# Fitting a nanobody to a bacterial PDZ domain

How can one binder satisfy a surface that is both greasy and highly charged? This site, on a PDZ domain-containing protein from Desulfobulbaceae, sets nonpolar side chains and an accessible strand beside a lysine-rich helix and loop. Covering the nonpolar part takes a close fit, while any polar group that gets buried needs a partner to replace the water it loses.

Target sequence: MGLALQELTSELAKQFGYDKGQGILITQITPNSPADSVGIQAGQLIEEVNRVRVHSVADLKKAVKKGKNPNQLLLRIRAGEYSKYVVLRIEK

Starting nanobody: QVQLVESGGGLVQPGGSLRLSCAASGFTFSENVISWVRQAPGEGFEWVSSIIPEGEVHDGDSAKGRFTTSRDDAKNTLYLQMSNLQPEDTGVYYCATIRVDESLVLSASWGQGTQVTVSS

Modelled complex:
């Protein structure tokens, strides 16, 4: 998938200009990964997974477990001032 | 280390049956969605079915009425009972899961696949 994640602590939210609990911080993107191919970047947030709002890594884990189709995840990504939906497709 | 190993594939005549197994290790099997996915030659992946931690099964269009998905958490094994197989069911059948690991990496794990061939 190409995503490394971290809880959005109060310190990190302040550092990146986000609100506490706004989403899950993306810390690393693997070059040439599915995440890289759809334009996801480190410093952005995951706000939803499969249309489920996530505020913590625990929420994200639950939301991933609700996915029925293992080929893809629907993510809402906060990129700067705007959010967008991307489909992250799994490659074997 | 996560491992998924499929077995039970083979050559069968139209109308026949097969039971596939997927042995899982390296993660908490009972707490994750585990799915069957298939790929016909030269085609993309087609979702077949999923089973959620609570035990509910969700079927894709190809599975409805013909395939039964189950799991045995004590054996860390996912099953697919296929009946009334047709040539269009030919392909490689994989088990797969998407999870967030302990290093907070969003990852997908796939088995090697087991070949199912339905030949008239």
């Amino acid at each position: 998938m190409g995503l490394a994640l971290q809880e959005l602590t109060s310190e990190l939210a302040k550092q990146f200009g986000y609100d506490k609990g706004q989403g899950i911080l993306i810390t690393q993107i693997t070059p040439n990964s599915p995440a890289d191919s759809v334009g996801i970047q480190a410093g952005q947030l995951i706000e939803e997974v499969n249309r489920v709002r996530v505020h913590s890594v625990a929420d994200l884990k639950k939301a991933v477990k609700k996915g029925k189709n293992p080929n893809q995840l629907l993510l809402r990504i906060r990129a700067g001032e705007y959010s967008k939906y991307v489909v992250l497709r799994i490659e074997k | 280390q996560v491992q998924l190993v499929e077995s039970g594939g083979g050559l069968v005549q139209p109308g026949g049956s097969l039971r596939l197994s997927c042995a899982a290790s390296g993660f908490t099997f009972s707490e994750n969605v585990i799915s069957w996915v298939r790929q016909a030659p030269g085609e993309g992946f087609e979702w077949v079915s999923s089973i959620i931690p609570e035990g509910e099964v969700h079927d894709g269009d190809s599975a409805k009425g013909r395939f039964t998905t189950s799991r045995d958490d004590a054996k860390n094994t996912l099953y697919l009972q296929m009946s009334n197989l047709q040539p269009e069911d030919t392909g490689v059948y994989y088990c797969a899961t998407i999870r967030v690991d302990e290093s907070l990496v969003l990852s997908a794990s796939w088995g090697q696949g087991t070949q199912v061939t339905v030949s008239s």

The structures and binding effects described here all come from computation, not experiment. Residues are numbered sequentially along each chain, without an antibody numbering scheme. Each round is compared with the current lead, the best design up to that point.

## Round 1: positions 98 and 104

What happens when the binder's CDR3 takes two swaps, I to V at position 98 and L to F at position 104?

Result: The pair is predicted to be damaging, and the starting design stays. In that design, I98 rests against the target's V64, P70 and I90, while L104 touches the target's L5 and hydrogen-bonds with it, backbone to backbone. The variant has no reliable modelled pose, so its contacts cannot show which swap is responsible.

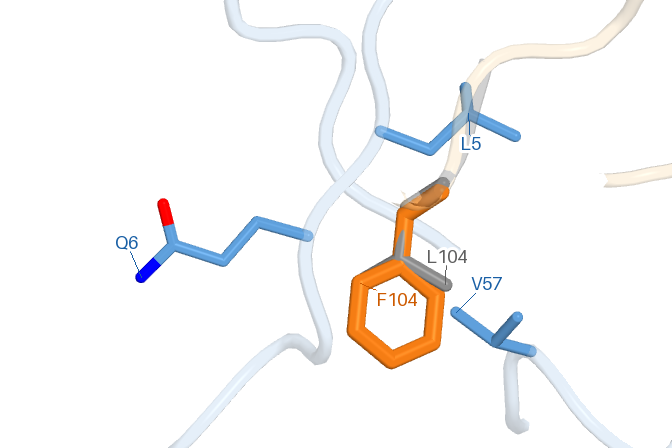
L to F at position 104 near target L5, Q6 and V57, with the old side chain gray, the new one orange and the target's residues blue. In every panel, a dashed line is a polar contact in that particular model; the discussion ignores those that don't recur across predictions.

## Round 2: positions 98 and 104

How about I to L at position 98 with L to G at position 104?

Result: These swaps are predicted to be severely damaging, and neither is kept. Again, no dependable pose emerges. Glycine removes the side chain that meets target L5 and may loosen the backbone pairing, but its effect cannot be separated from that of the swap at 98.

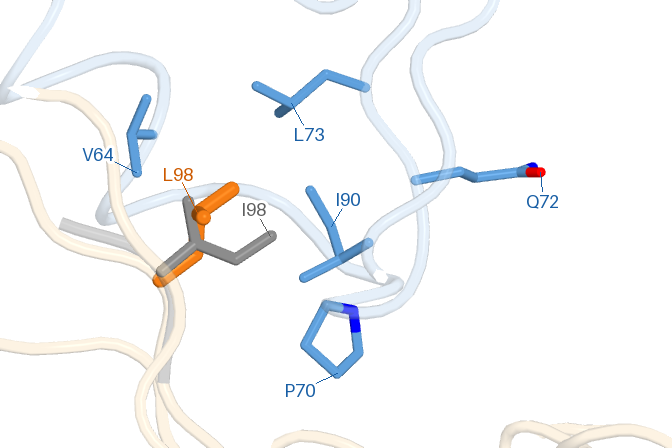
I to L at position 98, with target V64, P70, L73 and I90.

## Round 3: position 33

What does V to R at position 33, in CDR1, do?

Result: It is predicted to be advantageous and is carried forward. Valine simply leans on target K65. Arginine keeps that contact, reaches G67, and hydrogen-bonds to the backbone of V64 and G67. Carbonyl oxygens at the end of a helix often lack partners, which may explain why a long, positive donor suits a spot surrounded by lysines.

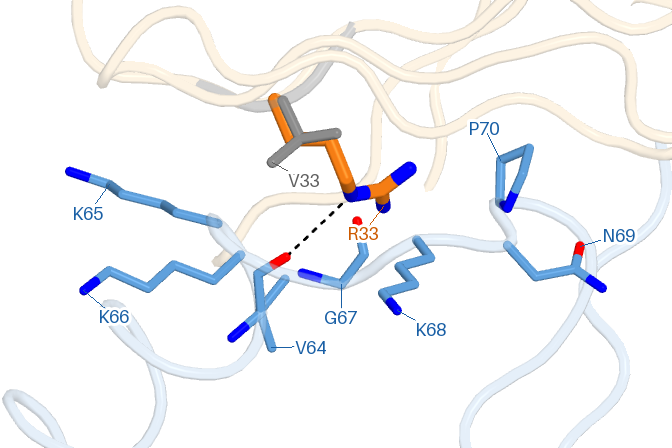
V to R at position 33, beside the target stretch from V64 to P70.

## Round 4: positions 52 and 98

How does the design respond to I to D at position 52, in CDR2, together with I to L at position 98?

Result: The combination is predicted to be advantageous and becomes the current lead. I52 lies against target K66, whereas D52 only grazes K65, though it brings negative charge to a positive region. L98 keeps target V64 and I90 and trades P70 for L73. The binder's R33 gains a hydrogen bond to the K66 backbone, while its L106 loses touch with V64 and L73. Neither swap can take the credit alone.

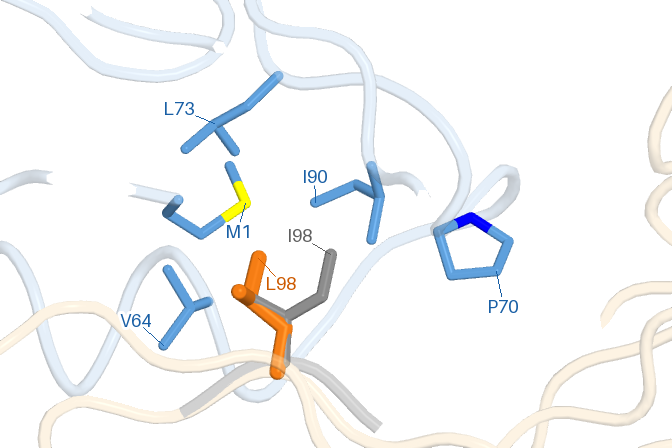
I to L at position 98, among target M1, V64, P70, L73 and I90.

## Round 5: position 108

What follows from A to V at position 108, in CDR3?

Result: This swap is predicted to be advantageous and joins the current lead. Alanine scarcely reaches target M1 and I90, but valine settles against I90. Better nonpolar packing there plausibly outweighs what is lost: the binder's L98 leaves I90, and its E54 gives up a salt bridge to K66.

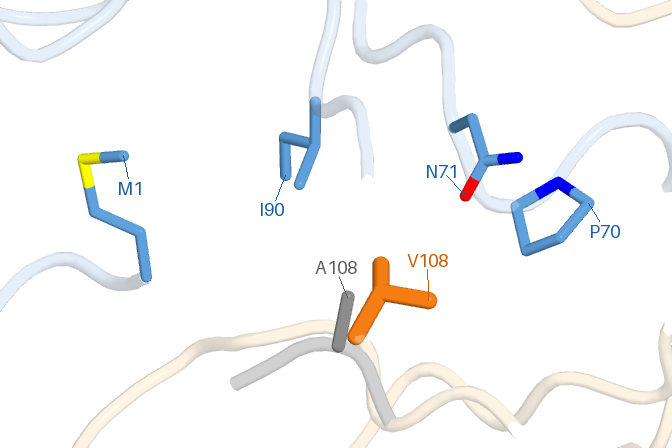
A to V at position 108, with target M1, P70, N71 and I90.

## Round 6: positions 98 and 106

What comes of L to Y at position 98 plus L to D at position 106?

Result: Together they are predicted to be highly damaging, so both are dropped. In the current lead, L98 contacts target V64 and L73, and L106 pairs its backbone with target L3. The variant cannot be placed with confidence. Putting a bulky ring and a charge into nonpolar surroundings could be costly, though this round does not tell the two apart.

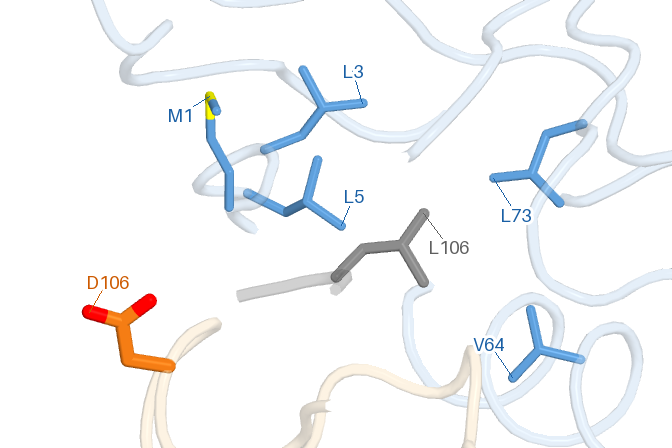
L to D at position 106, overlaid on the earlier design's pose, with target M1, L3, L5, V64 and L73.

## Round 7: position 106

What is the effect of L to I at position 106?

Result: The swap is predicted to be strongly damaging, and leucine stays. Isoleucine touches target M1, L5, L60 and L73, but the backbone hydrogen bond to L3 disappears. Branching next to the backbone may disturb the strand pairing, and the added nonpolar contact evidently does not compensate.

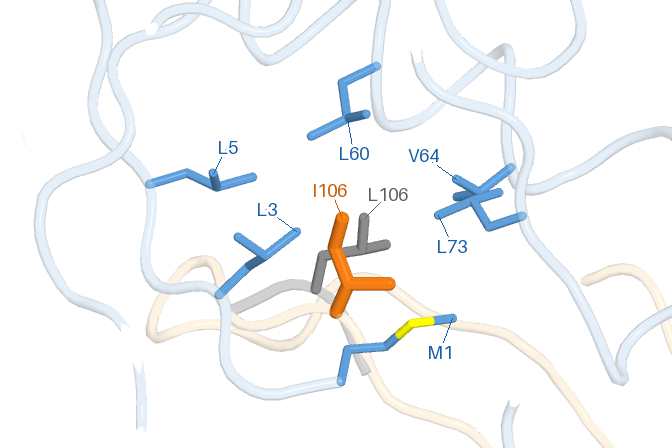
I in place of L at position 106, among target M1, L3, L5, L60, V64 and L73.

## Round 8: position 98

How does L to F at position 98 fare?

Result: Phenylalanine is predicted to be very damaging and is not kept. The ring holds on to target L73 and reaches Q72 and I90, but leaves V64. The binder's R33 also loses its hydrogen bond to V64 and its packing against G67. The larger side chain seems to shift the neighbouring interface out of position.

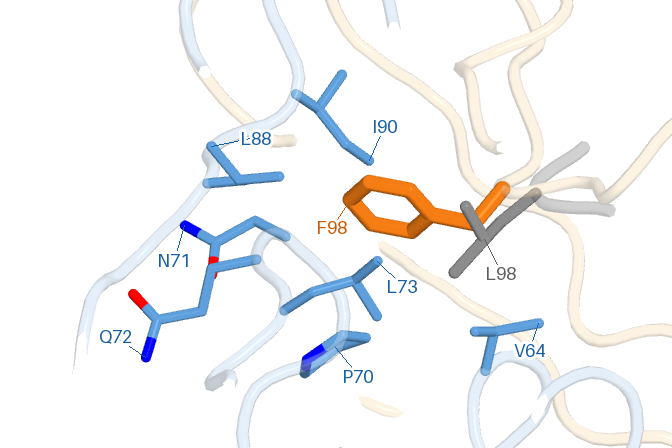
L to F at position 98, with target V64, Q72, L73 and I90.

## Round 9: position 106

What about L to Y at position 106?

Result: This is predicted to be severely damaging, leaving the current lead unchanged. Leucine's backbone bonds to target L3, but with tyrosine there is no trustworthy pose to inspect. Since aspartate and isoleucine also appear in poor variants, this position probably depends on leucine's particular shape as well as its nonpolar character.

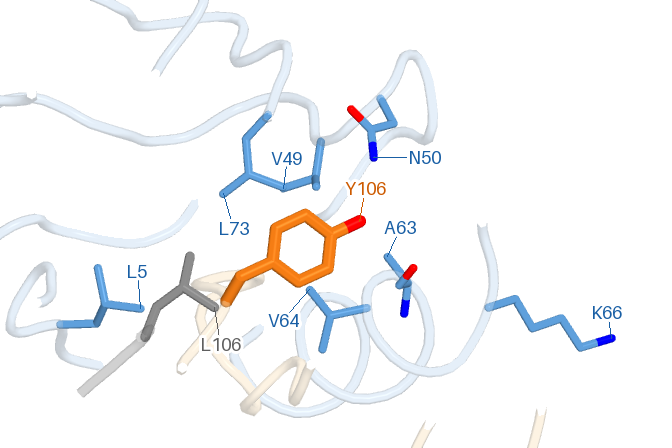
L to Y at position 106, overlaid on the earlier design's pose, with target L5, A63, V64 and L73.

## Round 10: positions 33 and 50

What happens with R to K at position 33 and S to Y at position 50, in CDR2?

Result: The two are predicted to be highly damaging and are discarded. In the current lead, R33 hydrogen-bonds to the backbone of target V64, K66, G67 and K68, whereas lysine reaches only V64 and G67. Y50 still touches K68 but lacks serine's hydrogen bond to its backbone, and the binder's W47 loses its bond there too. Either swap could be weakening the hold on this loop.

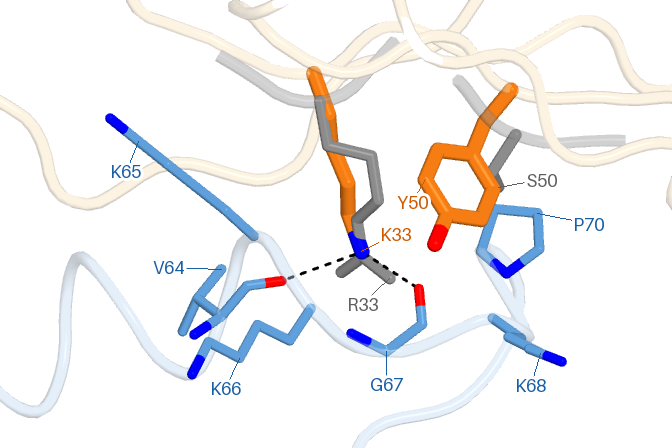
R to K at position 33 and S to Y at position 50, with target V64 through K68 and P70.

## Round 11: position 33

How does R to W at position 33 compare?

Result: Tryptophan is predicted to be strongly damaging, so arginine remains. W33 keeps hydrogen bonds to target V64 and G67 and adds contact with P70, but drops the bonds to K66 and K68. The binder's W47 and S50 also lose packing against K68. Arginine's spread of donors appears to fit this loop better than a rigid ring does.

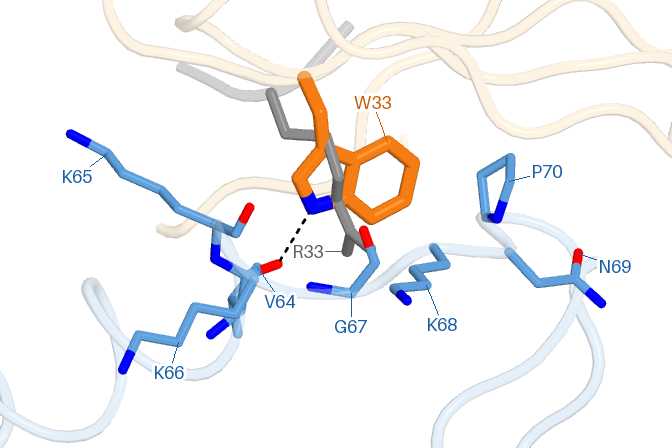
R to W at position 33, beside the target stretch from V64 to P70.

## Round 12: positions 34 and 58

What do I to M at position 34, in CDR1, and H to N at position 58, in CDR2, bring?

Result: The pair is predicted to be advantageous, and both swaps enter the current lead. Neither residue at 34 makes lasting contact with the target. H58 lies against target G67 and K68, while N58 keeps K68 and hydrogen-bonds to the G67 backbone. The binder's D52 loses its own bond to G67, so the contacts offer no clear reason for the gain.

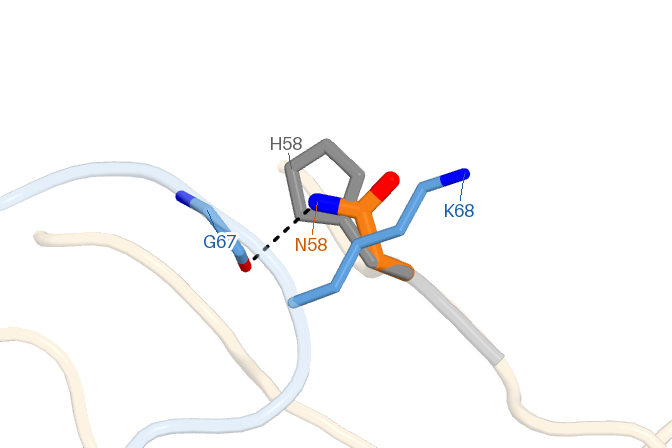
H to N at position 58, with target G67 and K68.

## Round 13: positions 50 and 58

What is the outcome of S to M at position 50 with N to D at position 58?

Result: This pairing is predicted to be very damaging and is set aside. Both new residues touch target K68, but M50 lacks serine's bond to the K68 backbone, and D58 lacks asparagine's bond to G67. The binder's R33 also loses its bonds to K66 and K68. As in round 10, a bulkier residue at 50 accompanies a poorer hold on the loop, though neither round isolates it.

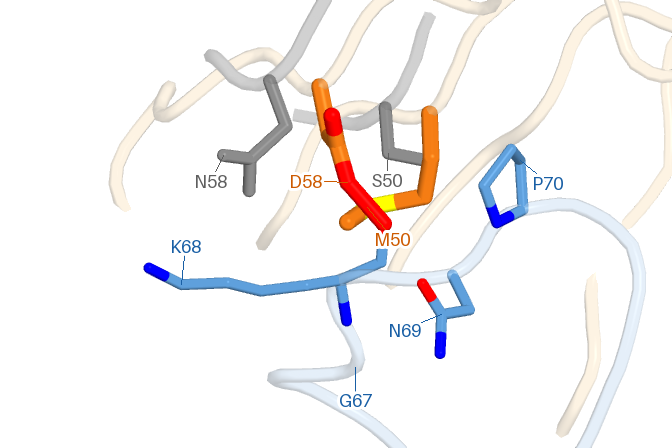
S to M at position 50 and N to D at position 58, with target G67, K68, N69 and P70.

## Round 14: position 52

What does D to S at position 52 change?

Result: Serine is predicted to be severely damaging, and aspartate stays. In the current lead, D52 sits against target K66 and forms a salt bridge with it. S52 makes no persistent contact, and the binder's R33 exchanges its bonds to the V64 and K66 backbone for a bond to K65. The aspartate may both engage the lysine and help position the arginine.

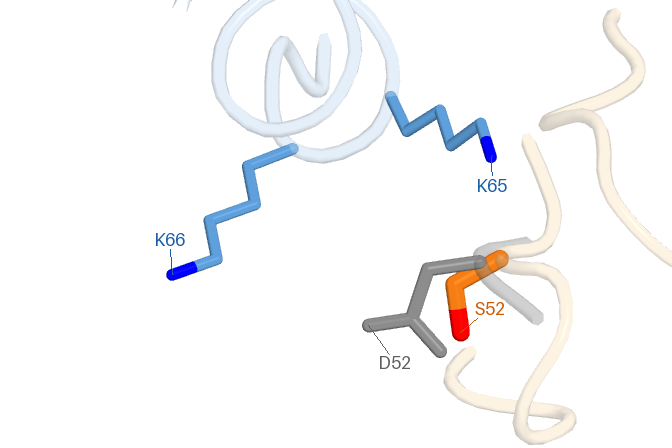
D to S at position 52, near target K65 and K66.

## Round 15: position 52

And D to G at position 52?

Result: Glycine is also predicted to be severely damaging and is not adopted. The salt bridge to target K66 vanishes, and the binder's R33 shifts from V64 and K66 toward K65, much as it does with serine. The shared pattern suggests that the missing carboxylate is the main cause.

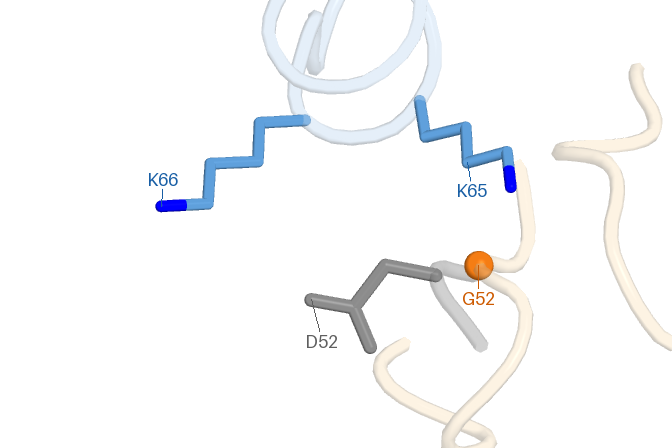
D to G at position 52, near target K65 and K66.

## Round 16: position 58

What happens on going back from N to H at position 58?

Result: The reversal is predicted to be tolerated, with essentially no change, and the current lead keeps asparagine. Histidine lies against target G67 and K68 without the hydrogen bond to G67, so that bond seems dispensable. This points to M34 as the likelier source of the gain in round 12, although no target contact explains how.

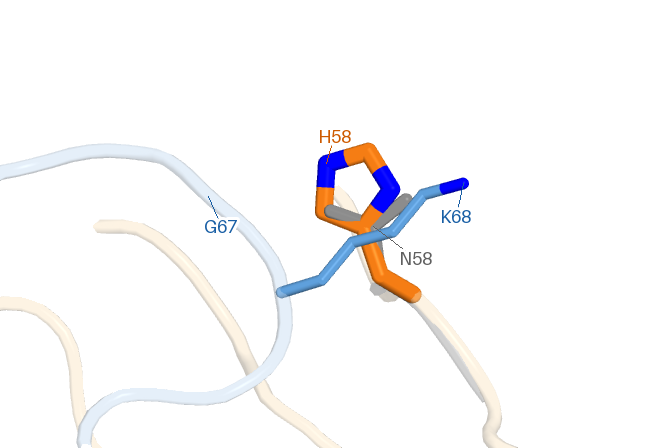
N to H at position 58, with target G67 and K68.

## Which design comes out ahead?

The best overall is the design from round 12, carrying R33, M34, D52, N58, L98 and V108. It is predicted to bind far better than the starting nanobody, with a confidently modelled interface.

Final nanobody: QVQLVESGGGLVQPGGSLRLSCAASGFTFSENRMSWVRQAPGEGFEWVSSIDPEGEVNDGDSAKGRFTTSRDDAKNTLYLQMSNLQPEDTGVYYCATLRVDESLVLSVSWGQGTQVTVSS

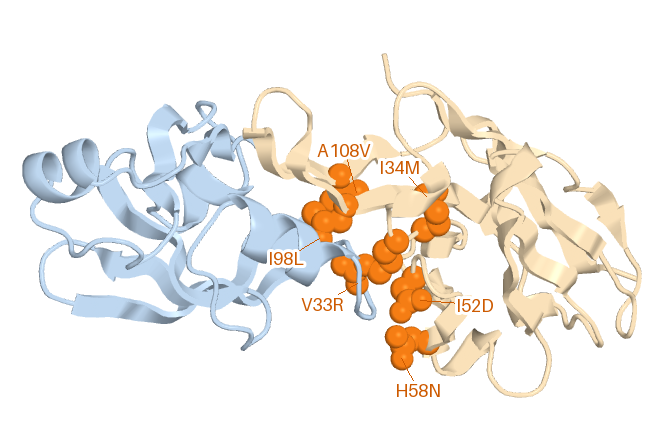
The whole final complex, with the target pale blue, the binder pale orange and the side chains that differ from the start as orange spheres.

## What does this target want from a binder?

Along the target's V64 to K68 stretch, the predictions favor hydrogen bonds to the backbone. Arginine at binder position 33 supplies them, supported by W47 and a small serine at 50. An aspartate at 52 pairs with target K66, as does the binder's E54 in the final model. Position 58 accepts asparagine or histidine, and methionine at 34 may help indirectly.

On the nonpolar side, the predictions favor closely fitted aliphatic residues: leucine at 98 against target V64 and L73, and valine at 108 against I90. Leucine is retained at 104 and strongly favored at 106, where the binder's backbone pairs with target L5 and L3 respectively.

The predictions argue against aromatic rings at 33, 98 and 106, isoleucine at 106, and serine or glycine at 52. Bulk at 50 and replacements at 104 also look risky, though they appear only alongside other swaps. Extra contacts offer little predicted benefit when they displace the hydrogen bonds to the target's backbone.